# A nanobody against a gene transfer agent protein from Rhodobacterales

The target is a gene transfer agent protein from Rhodobacterales, and the sequence shown may be one domain of it. The binder is a nanobody, a single antibody domain that usually meets its target through three loops, CDR1, CDR2 and CDR3. Residues are counted straight along each chain, so the numbers will not match the usual antibody schemes.

Target sequence: MSASEEVQNLIQTTLRADAEVGSIVGDRIYDQAPPGTSRIYPDITFGPSDYAPENLQCLTSREETFQLDCWTRDHGRLASCRVLVDAVKDALHNADLSLSTNALVLIQVEQVRVFRDPDGLTGHGVIQVTASVEEAA

Starting nanobody: QVQLVESGGGLVQAEGSLRLSCLVSGDIIENSGMGWYRQAPGKQREFVARIGSLGSIYYADSVRGRFTISKDNSKKTLYLQMGSLQPEDTAVYYCRLRDRKVYWGQGTQVTVSS

In silico complex, binder last:
């Protein structure tokens, strides 16, 4: 399993196990959300991800970056989206978590943005998460 | 080490009010999300109210409109103002804080008599 796959799985497992995130979205945390007619709000989806290698003298390490998208519908109000984003941040930022194959050095929420989609009805929270990982050699 | 100490519980008649306090001590690295949970005898611990680290406030449906969560950062204290109390609010109330890991207080008993 690649470091990127392991980190994404950790994020998904962590959010699904979190009581406060779960109280809002249940298990609705998707890599690919269901089609519109089957989609239930609120939910969380994974967006773009990337990584940047870091060269350390005796270790292979890299910084993994993931976007999480929080989606809410509350008649165009953004308060419910801010609540969900806050819960997700609190579940992940500086969380004391472990990977199984690789070593997680640090996980942080770097940026949070909340805005209304053009439809006027959907709240959208964008969360940028970074994880510093030391790969098993 | 982070410690959470709840106080303010007690016996109150239905429709009464109580104010719970949670004093936070120890090394807190960043502004942390805090909240209240409760556990009635024979039931699982349930969410009551939360203030997230970004300042959002959220209540369980069962307490919305009756309870108010707040905090005073200068006193390192989280509060829960409980109004219109009913017998089903009887439980041990726990303070919870997230700072790299989850911390719990030891709880304070709230008993609402009919």
């Amino acid at each position: 399993m690649s470091a990127s796959e392991e980190v994404q799985n950790l994020i998904q497992t962590t959010l699904r196990a979190d009581a406060e995130v779960g109280s809002i979205v249940g298990d609705r945390i998707y890599d690919q959300a269901p089609p519109g007619t089957s989609r239930i709000y609120p939910d969380i989806t994974f967006g773009p991800s990337d990584y940047a290698p870091e060269n350390l003298q005796c270790l292979t390490s890299r910084e993994e970056t993931f976007q999480l998208d929080c989606w809410t519908r509350d008649h165009g109000r953004l308060a419910s989206c801010r609540v969900l984003v806050d819960a997700v941040k609190d579940a992940l930022h500086n969380a004391d978590l472990s990977l199984s194959t690789n070593a997680l050095v640090l996980i942080q929420v770097e940026q949070v943005r909340v805005f209304r989609d053009p439809d006027g009805l959907t709240g959208h929270g964008v969360i940028q998460v970074t994880a510093s990982v030391e790969e098993a050699a | 080490q982070v410690q959470l100490v709840e106080s303010g519980g007690g016996l109150v008649q239905a429709e009464g009010s109580l104010r719970l306090s949670c004093l936070v001590s120890g090394d807190i690295i960043e502004n942390s999300g805090m909240g209240w949970y409760r556990q009635a005898p024979g039931k699982q611990r349930e969410f009551v109210a939360r203030i997230g680290s970004l300042g959002s406030i959220y209540y369980a449906d069962s307490v919305r409109g009756r309870f108010t969560i707040s905090k005073d950062n200068s006193k390192k204290t989280l509060y829960l103002q409980m109004g219109s109390l009913q017998p089903e609010d009887t439980a041990v109330y726990y303070c919870r804080l997230r700072d790299r890991k989850v911390y719990w207080g030891q709880g304070t008993q709230v008993t609402v008599s009919s």

The structures here were predicted, and the verdicts on binding were computed from them; nothing was measured.

## The site

The nanobody sat on two helical stretches of the target, one containing A19, E20, S23 and I24, the other running from R82 to A91. The nearby loop residues were D18 and H93 to D96. The surface was mixed: E20, D86, D90, D18 and D96 carried negative charge, while I24 and V83 offered a greasy patch.

In the starting model, the binder's R50, R96 and R98 all formed salt bridges with target E20, and R98 also paired with D18. Y37 hydrogen-bonded to E20. The CDR2 stretch from S53 to S56 lay along D86, K89 and D90, Y58 covered I24 and V83, and R100 rested on N94.

Each mutant was built on the best design so far and compared with it.

## L54F

The first substitution was in CDR2. L54 lay against D86, K89 and V112 of the target, and its backbone hydrogen-bonded to D86. If L54F is made, binding to the target is likely to be much poorer. The starting design remained the best.

The model did not settle on a trustworthy placement for F54, so there were no new contacts to read. Phenylalanine is bulkier than leucine, and perhaps the space here suited the smaller side chain.

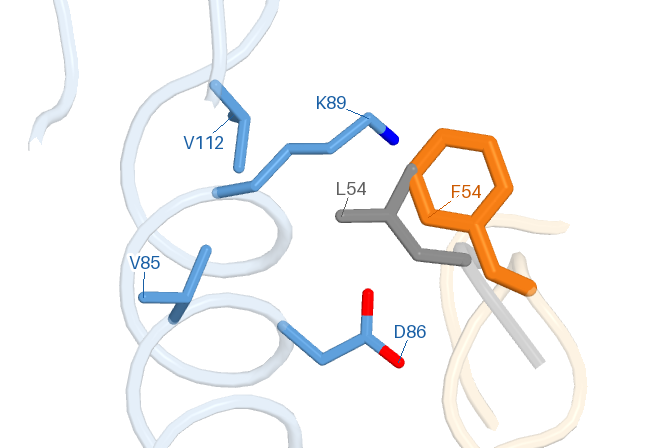
Close-up of L54F with target residues V85, D86, K89 and V112; the old side chain is gray, the new one orange and the target's residues blue. Here and below, any dashes link polar atoms that lie close in one sampled model; the text follows the consensus of the predictions, so the two can differ.

## G33A

G33, in CDR1, had no side chain to offer and only grazed target D90. Against the target, G33A was predicted to make for a better binder, and it became the best design so far.

A33 now rested against D90, and the binder's R50 gained a salt bridge to the same residue. The added methyl group probably supplied a little contact that glycine could not.

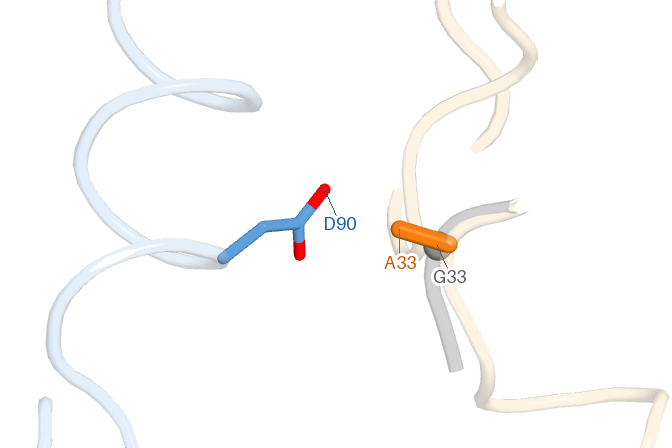
Close-up of G33A with target residue D90.

## S56T

S56, in CDR2, touched V83 and D86 and hydrogen-bonded to D86 through both its backbone and its side chain. Predicted effect on affinity of S56T: strongly beneficial. The mutant, carrying G33A and S56T, became the best design so far.

T56 kept both hydrogen bonds and extended its contact to R82. Elsewhere, Y37 now lay against A19 and E20, and Y58 hydrogen-bonded to the backbone of S23. Threonine keeps serine's hydroxyl and adds a methyl group, which plausibly accounts for the wider contact.

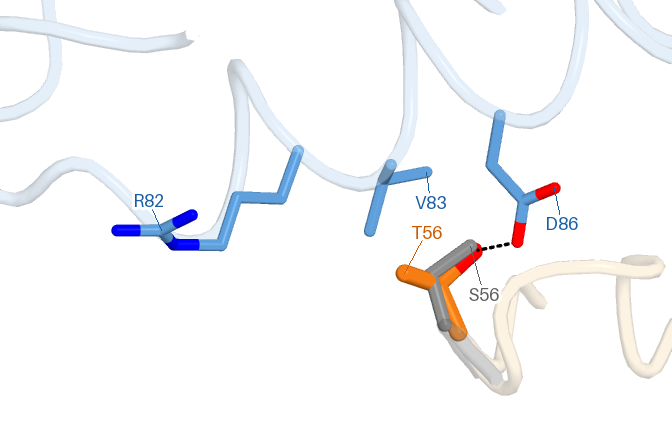
Close-up of S56T with target residues R82, V83 and D86.

## R50T + L54K + T56E

This mutant changed three CDR2 residues together. R50 packed against E20 and A87 and formed salt bridges with E20 and D90. L54 covered D86 and K89, with a backbone hydrogen bond to D86. T56 held D86 and touched R82 and V83. Our calculations indicated that the triple substitution strongly disfavored complex formation with the target, so it was set aside.

None of the three new side chains had a reliable modelled position. One likely contributor was charge: the mutant gave up a positive residue facing E20 and D90 and placed a negative one beside D86. The three effects cannot be separated.

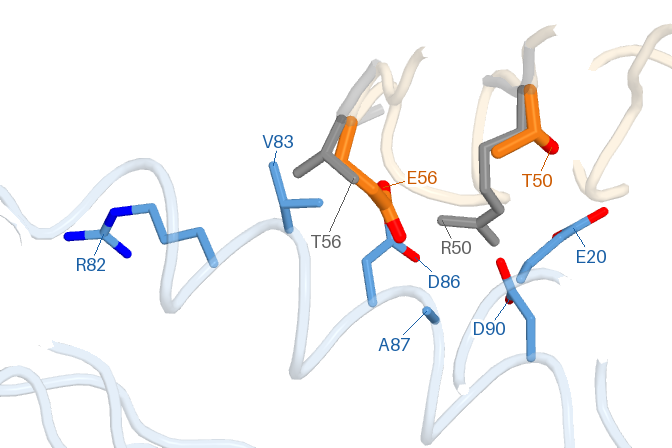
Close-up of R50T and T56E, laid onto the earlier design's pose, with target residues E20, R82, V83, D86, A87 and D90.

## T56N

Here T56 was changed alone, from the same starting contacts with R82, V83 and D86. With T56N, the association of this binder with the target seems, by prediction, to deteriorate badly. T56 was kept.

Yet N56 showed the same listed contacts, including both hydrogen bonds to D86. The losses were elsewhere: Y37 no longer packed against A19, nor Y58 against S23. The contacts at position 56 therefore do not explain the size of the drop.

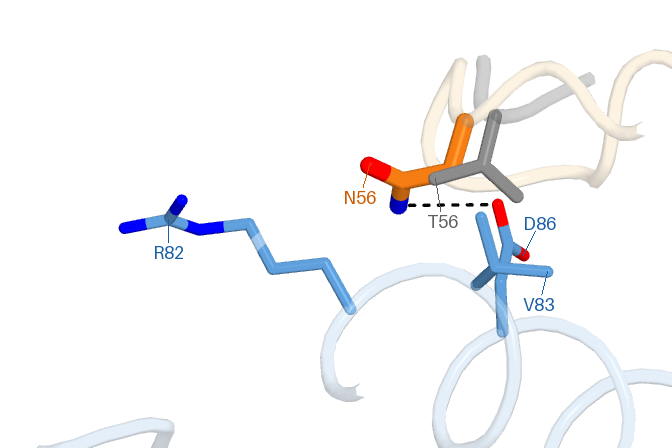
Close-up of T56N with target residues R82, V83 and D86.

## T56F

The next substitution put a large aromatic ring at the same position, in place of the threonine that both packed and hydrogen-bonded. If T56F is made, binding to the target is likely to be much poorer. The best design so far did not change.

F56 still touched R82, V83 and D86, and its backbone still reached D86, but the side-chain hydrogen bond was gone. Phenylalanine has no polar group to replace it, which may be part of the cost.

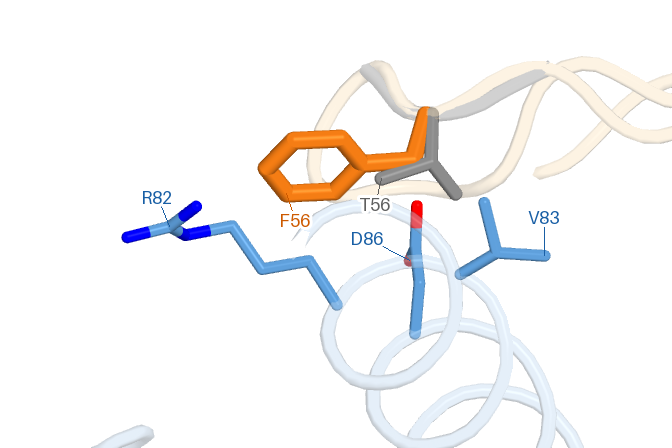
Close-up of T56F with target residues R82, V83 and D86.

## S32A

S32, in CDR1, had no steady contact with the target. Against the target, S32A was predicted to make for an essentially unchanged binder, and S32 stayed.

A32 had no steady contact either. Removing a hydroxyl that the target did not appear to use would be expected to matter little.

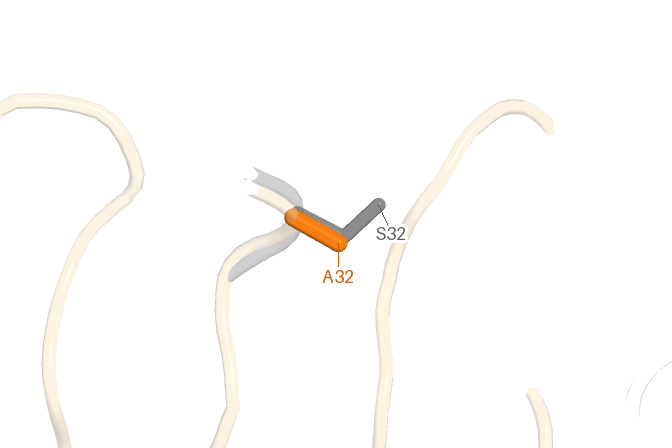
Close-up of S32A, with no target residue close enough to be drawn.

## R50K + Y58G + R100L

This mutant combined two CDR2 changes with one in CDR3. R50 bridged E20 and D90. Y58 packed on S23, I24 and V83, and its side chain hydrogen-bonded to the backbone of S23. R100 only skimmed N94, A95 and D96. Predicted effect on affinity of the combination: strongly detrimental. None of it was carried forward.

No dependable placement emerged for K50, G58 or L100. Glycine has no side chain with which to cover I24 and V83, so Y58G may have contributed, but the trial does not isolate it.

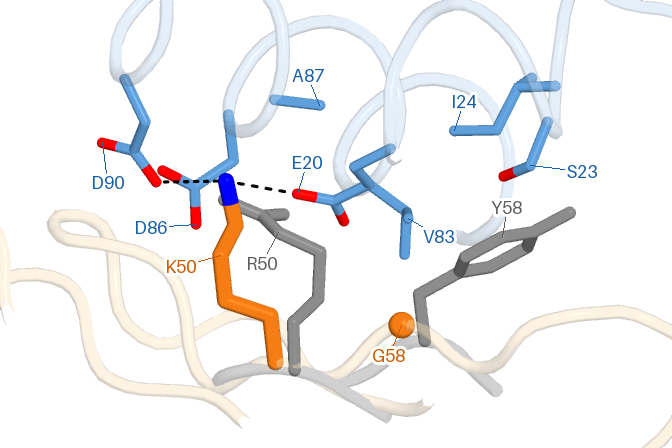
Close-up of R50K and Y58G with target residues E20, S23, I24, V83, D86, A87 and D90.

## Y58L

Next, Y58 was changed alone, from the same contacts with S23, I24 and V83. Our calculations indicated that Y58L favored complex formation with the target. It joined G33A and S56T in the best design so far.

L58 gave up the hydrogen bond to S23 but packed on E20, I24 and V83. R50 gained a hydrogen bond to the backbone of V83, while Y37 lost its packing on E20. A likely reason is that leucine, being wholly nonpolar, suits the greasy surface of I24 and V83.

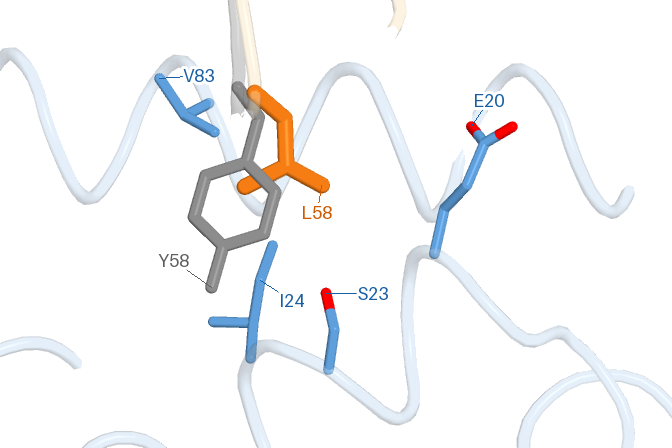
Close-up of Y58L with target residues E20, S23, I24 and V83.

## G55D

G55, in CDR2, met the target through a backbone hydrogen bond to D86. With G55D, the association of this binder with the target seems, by prediction, to hold at about the same level. The glycine was retained.

D55 lost that hydrogen bond and merely brushed D86, while S53 gained one to the same residue. That exchange may have offset the cost of setting one negative charge near another.

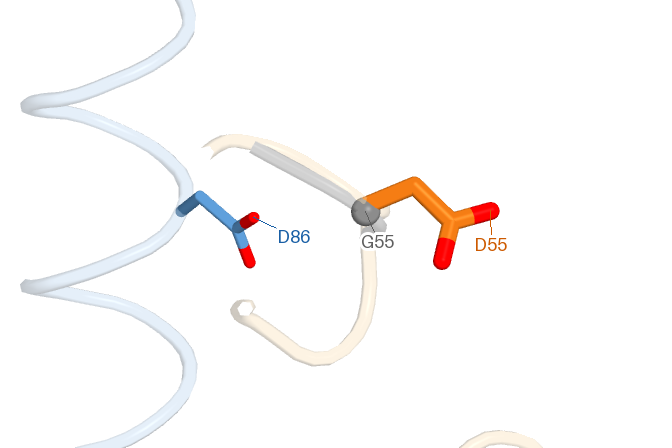
Close-up of G55D with target residue D86.

## M34V

M34 lies in CDR1 and made no steady contact with the target. If M34V is made, binding to the target is likely to be comparable. The best design so far kept its methionine.

V34 did not reach the target either. One nonpolar residue had replaced another away from the contacts, so a small effect is unsurprising.

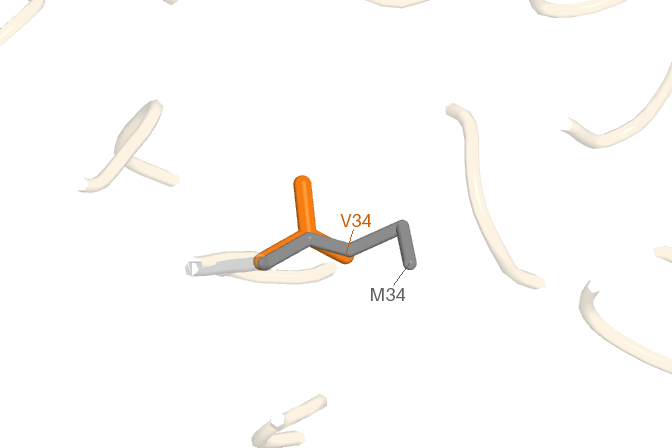
Close-up of M34V, with no target residue close enough to be drawn.

## S53T

S53, in CDR2, was well connected: its backbone hydrogen-bonded to D86 and D90, and its side chain to K89 and D90. Against the target, S53T was predicted to make for a worse binder, and S53 stayed.

T53 kept the backbone bonds and the one to D90 but lost K89. R50 also lost its hydrogen bond to the backbone of V83. The extra methyl group may have fitted poorly here, even though the same serine-to-threonine change had been favored at position 56.

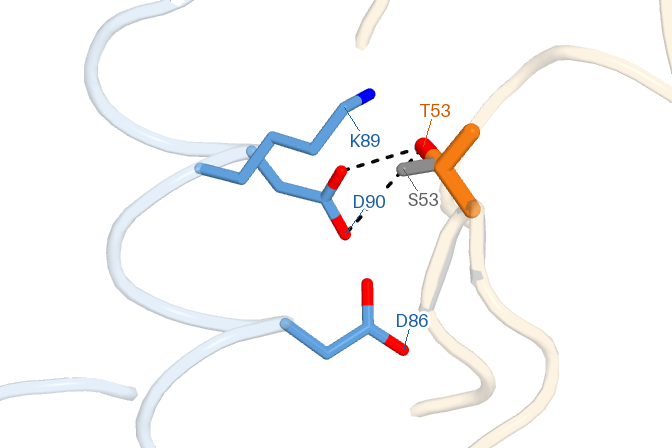
Close-up of S53T with target residues D86, K89 and D90.

## R98S

R98, in CDR3, formed salt bridges with D18 and E20, hydrogen-bonded to the backbone of D90 and packed against that residue. Predicted effect on affinity of R98S: strongly detrimental. The arginine was kept.

S98 barely met D90, and both salt bridges were gone. R50 also lost its hydrogen bond to V83. Serine is short and uncharged, so it could not answer the two acids, which is the probable reason for the drop.

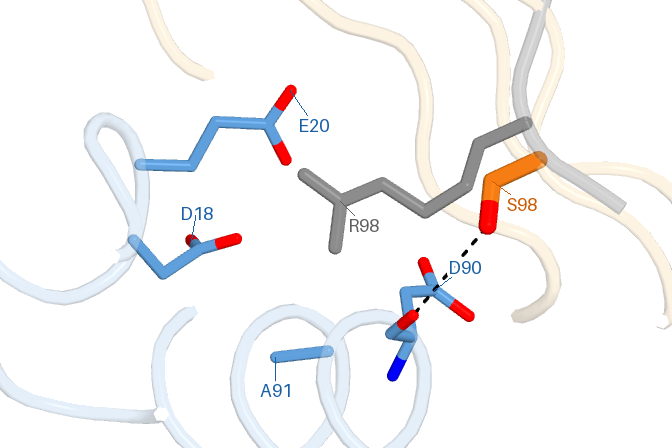
Close-up of R98S with target residues D18, E20, D90 and A91.

## G55A

This substitution returned to G55 and its backbone hydrogen bond to D86. Our calculations indicated that G55A was neutral toward complex formation with the target. The glycine stayed in the best design so far.

A55 kept the backbone bond. R50 gained a salt bridge with D86, and S53 a hydrogen bond to it, yet the prediction did not improve. The contacts do not say why.

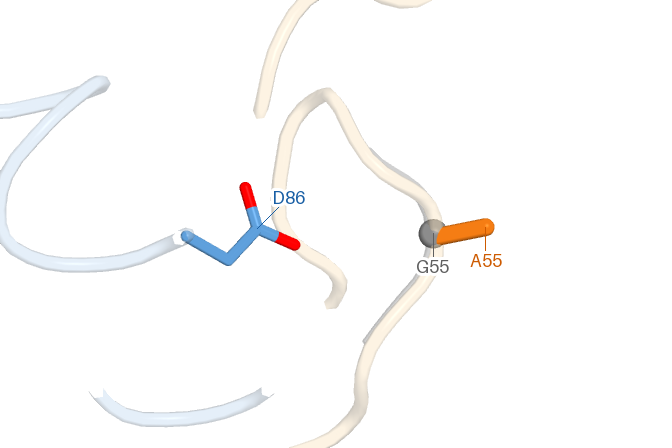
Close-up of G55A with target residue D86.

## E30S + M34V + R100G

This mutant joined two CDR1 changes to one in CDR3. E30 and M34 had no steady contact with the target, and R100 packed on N94. With the three together, the association of this binder with the target seems, by prediction, to improve. All three were carried forward, alongside G33A, S56T and Y58L.

S30 and V34 still made no steady contact, G100 only grazed H93 to D96, and R50 lost its packing on A87. The contacts do not explain the gain. M34V alone had been neutral on this same background, but E30S and R100G were never tested singly, so neither can be given the credit.

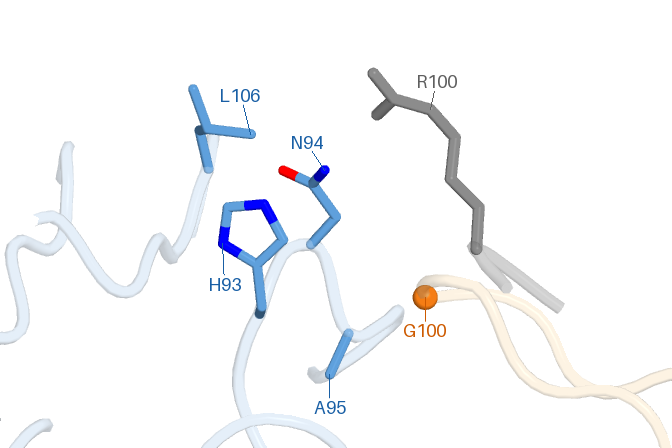
Close-up of R100G with target residues H93, N94, A95 and L106.

## L54F + T56S + R98S

The last mutant changed three contact residues. L54 packed on D86 and K89, T56 held D86 and touched R82 and V83, and R98 paired with D18 and E20. If these substitutions are made together, binding to the target is likely to be poorer. The best design so far stood.

F54 was placed confidently this time, keeping its backbone bond and touching V112 as well. S56 kept its hydrogen bonds but lost R82. S98 lost both salt bridges, a plausible contributor given the R98S result, though the combination does not divide the blame.

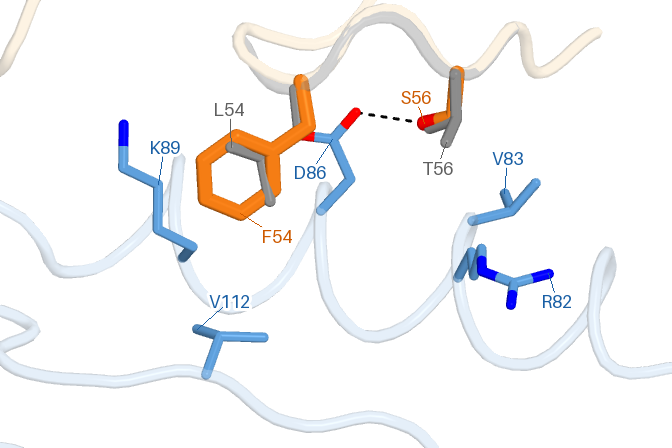
Close-up of T56S and L54F with target residues R82, V83, D86, K89 and V112.

## The final design

The best design overall carried E30S, G33A, M34V, S56T, Y58L and R100G, and was predicted to bind far better than the starting nanobody.

Final nanobody: QVQLVESGGGLVQAEGSLRLSCLVSGDIISNSAVGWYRQAPGKQREFVARIGSLGTILYADSVRGRFTISKDNSKKTLYLQMGSLQPEDTAVYYCRLRDGKVYWGQGTQVTVSS

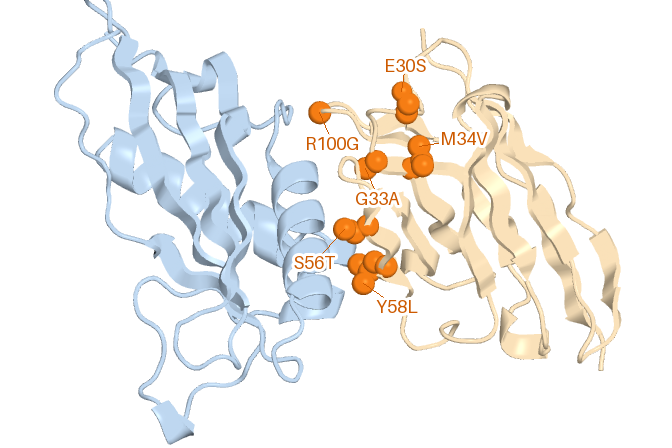
The whole final complex, with the target pale blue, the binder pale orange and the side chains that differ from the start shown as orange spheres.

## What this target wants from a binder

The predictions favor positive charge opposite the acids D18 and E20. R98 has the clearest support, since changing it alone to serine was strongly unfavorable. R50 and R96 also pair with E20 in the final model, but R50 was altered only in combinations and R96 not at all, so their importance is inferred from contacts.

Along D86, the predictions favor a small side chain at position 56 with both a hydroxyl and a methyl group. Threonine was preferred to serine, asparagine and phenylalanine in the single changes, so a hydrogen bond alone is not enough. At position 53, serine was preferred to threonine. Position 55 tolerated alanine and even aspartate, with no predicted gain.

Over I24 and V83, position 58 favors a nonpolar side chain, with leucine preferred to tyrosine. At position 54, leucine is the safer choice: phenylalanine alone was strongly unfavorable in the starting design, though its later placement in a combination leaves the reason open. At position 33, alanine's small contact with D90 was preferred to glycine's.

Positions 32 and 34 lie away from the contacts and appear forgiving. Positions 30 and 100 remain unsettled, because their changes were favorable only as part of a group. What the predictions advise against is losing the arginine at 98, or trading the threonine at 56 for a bulky ring or for asparagine.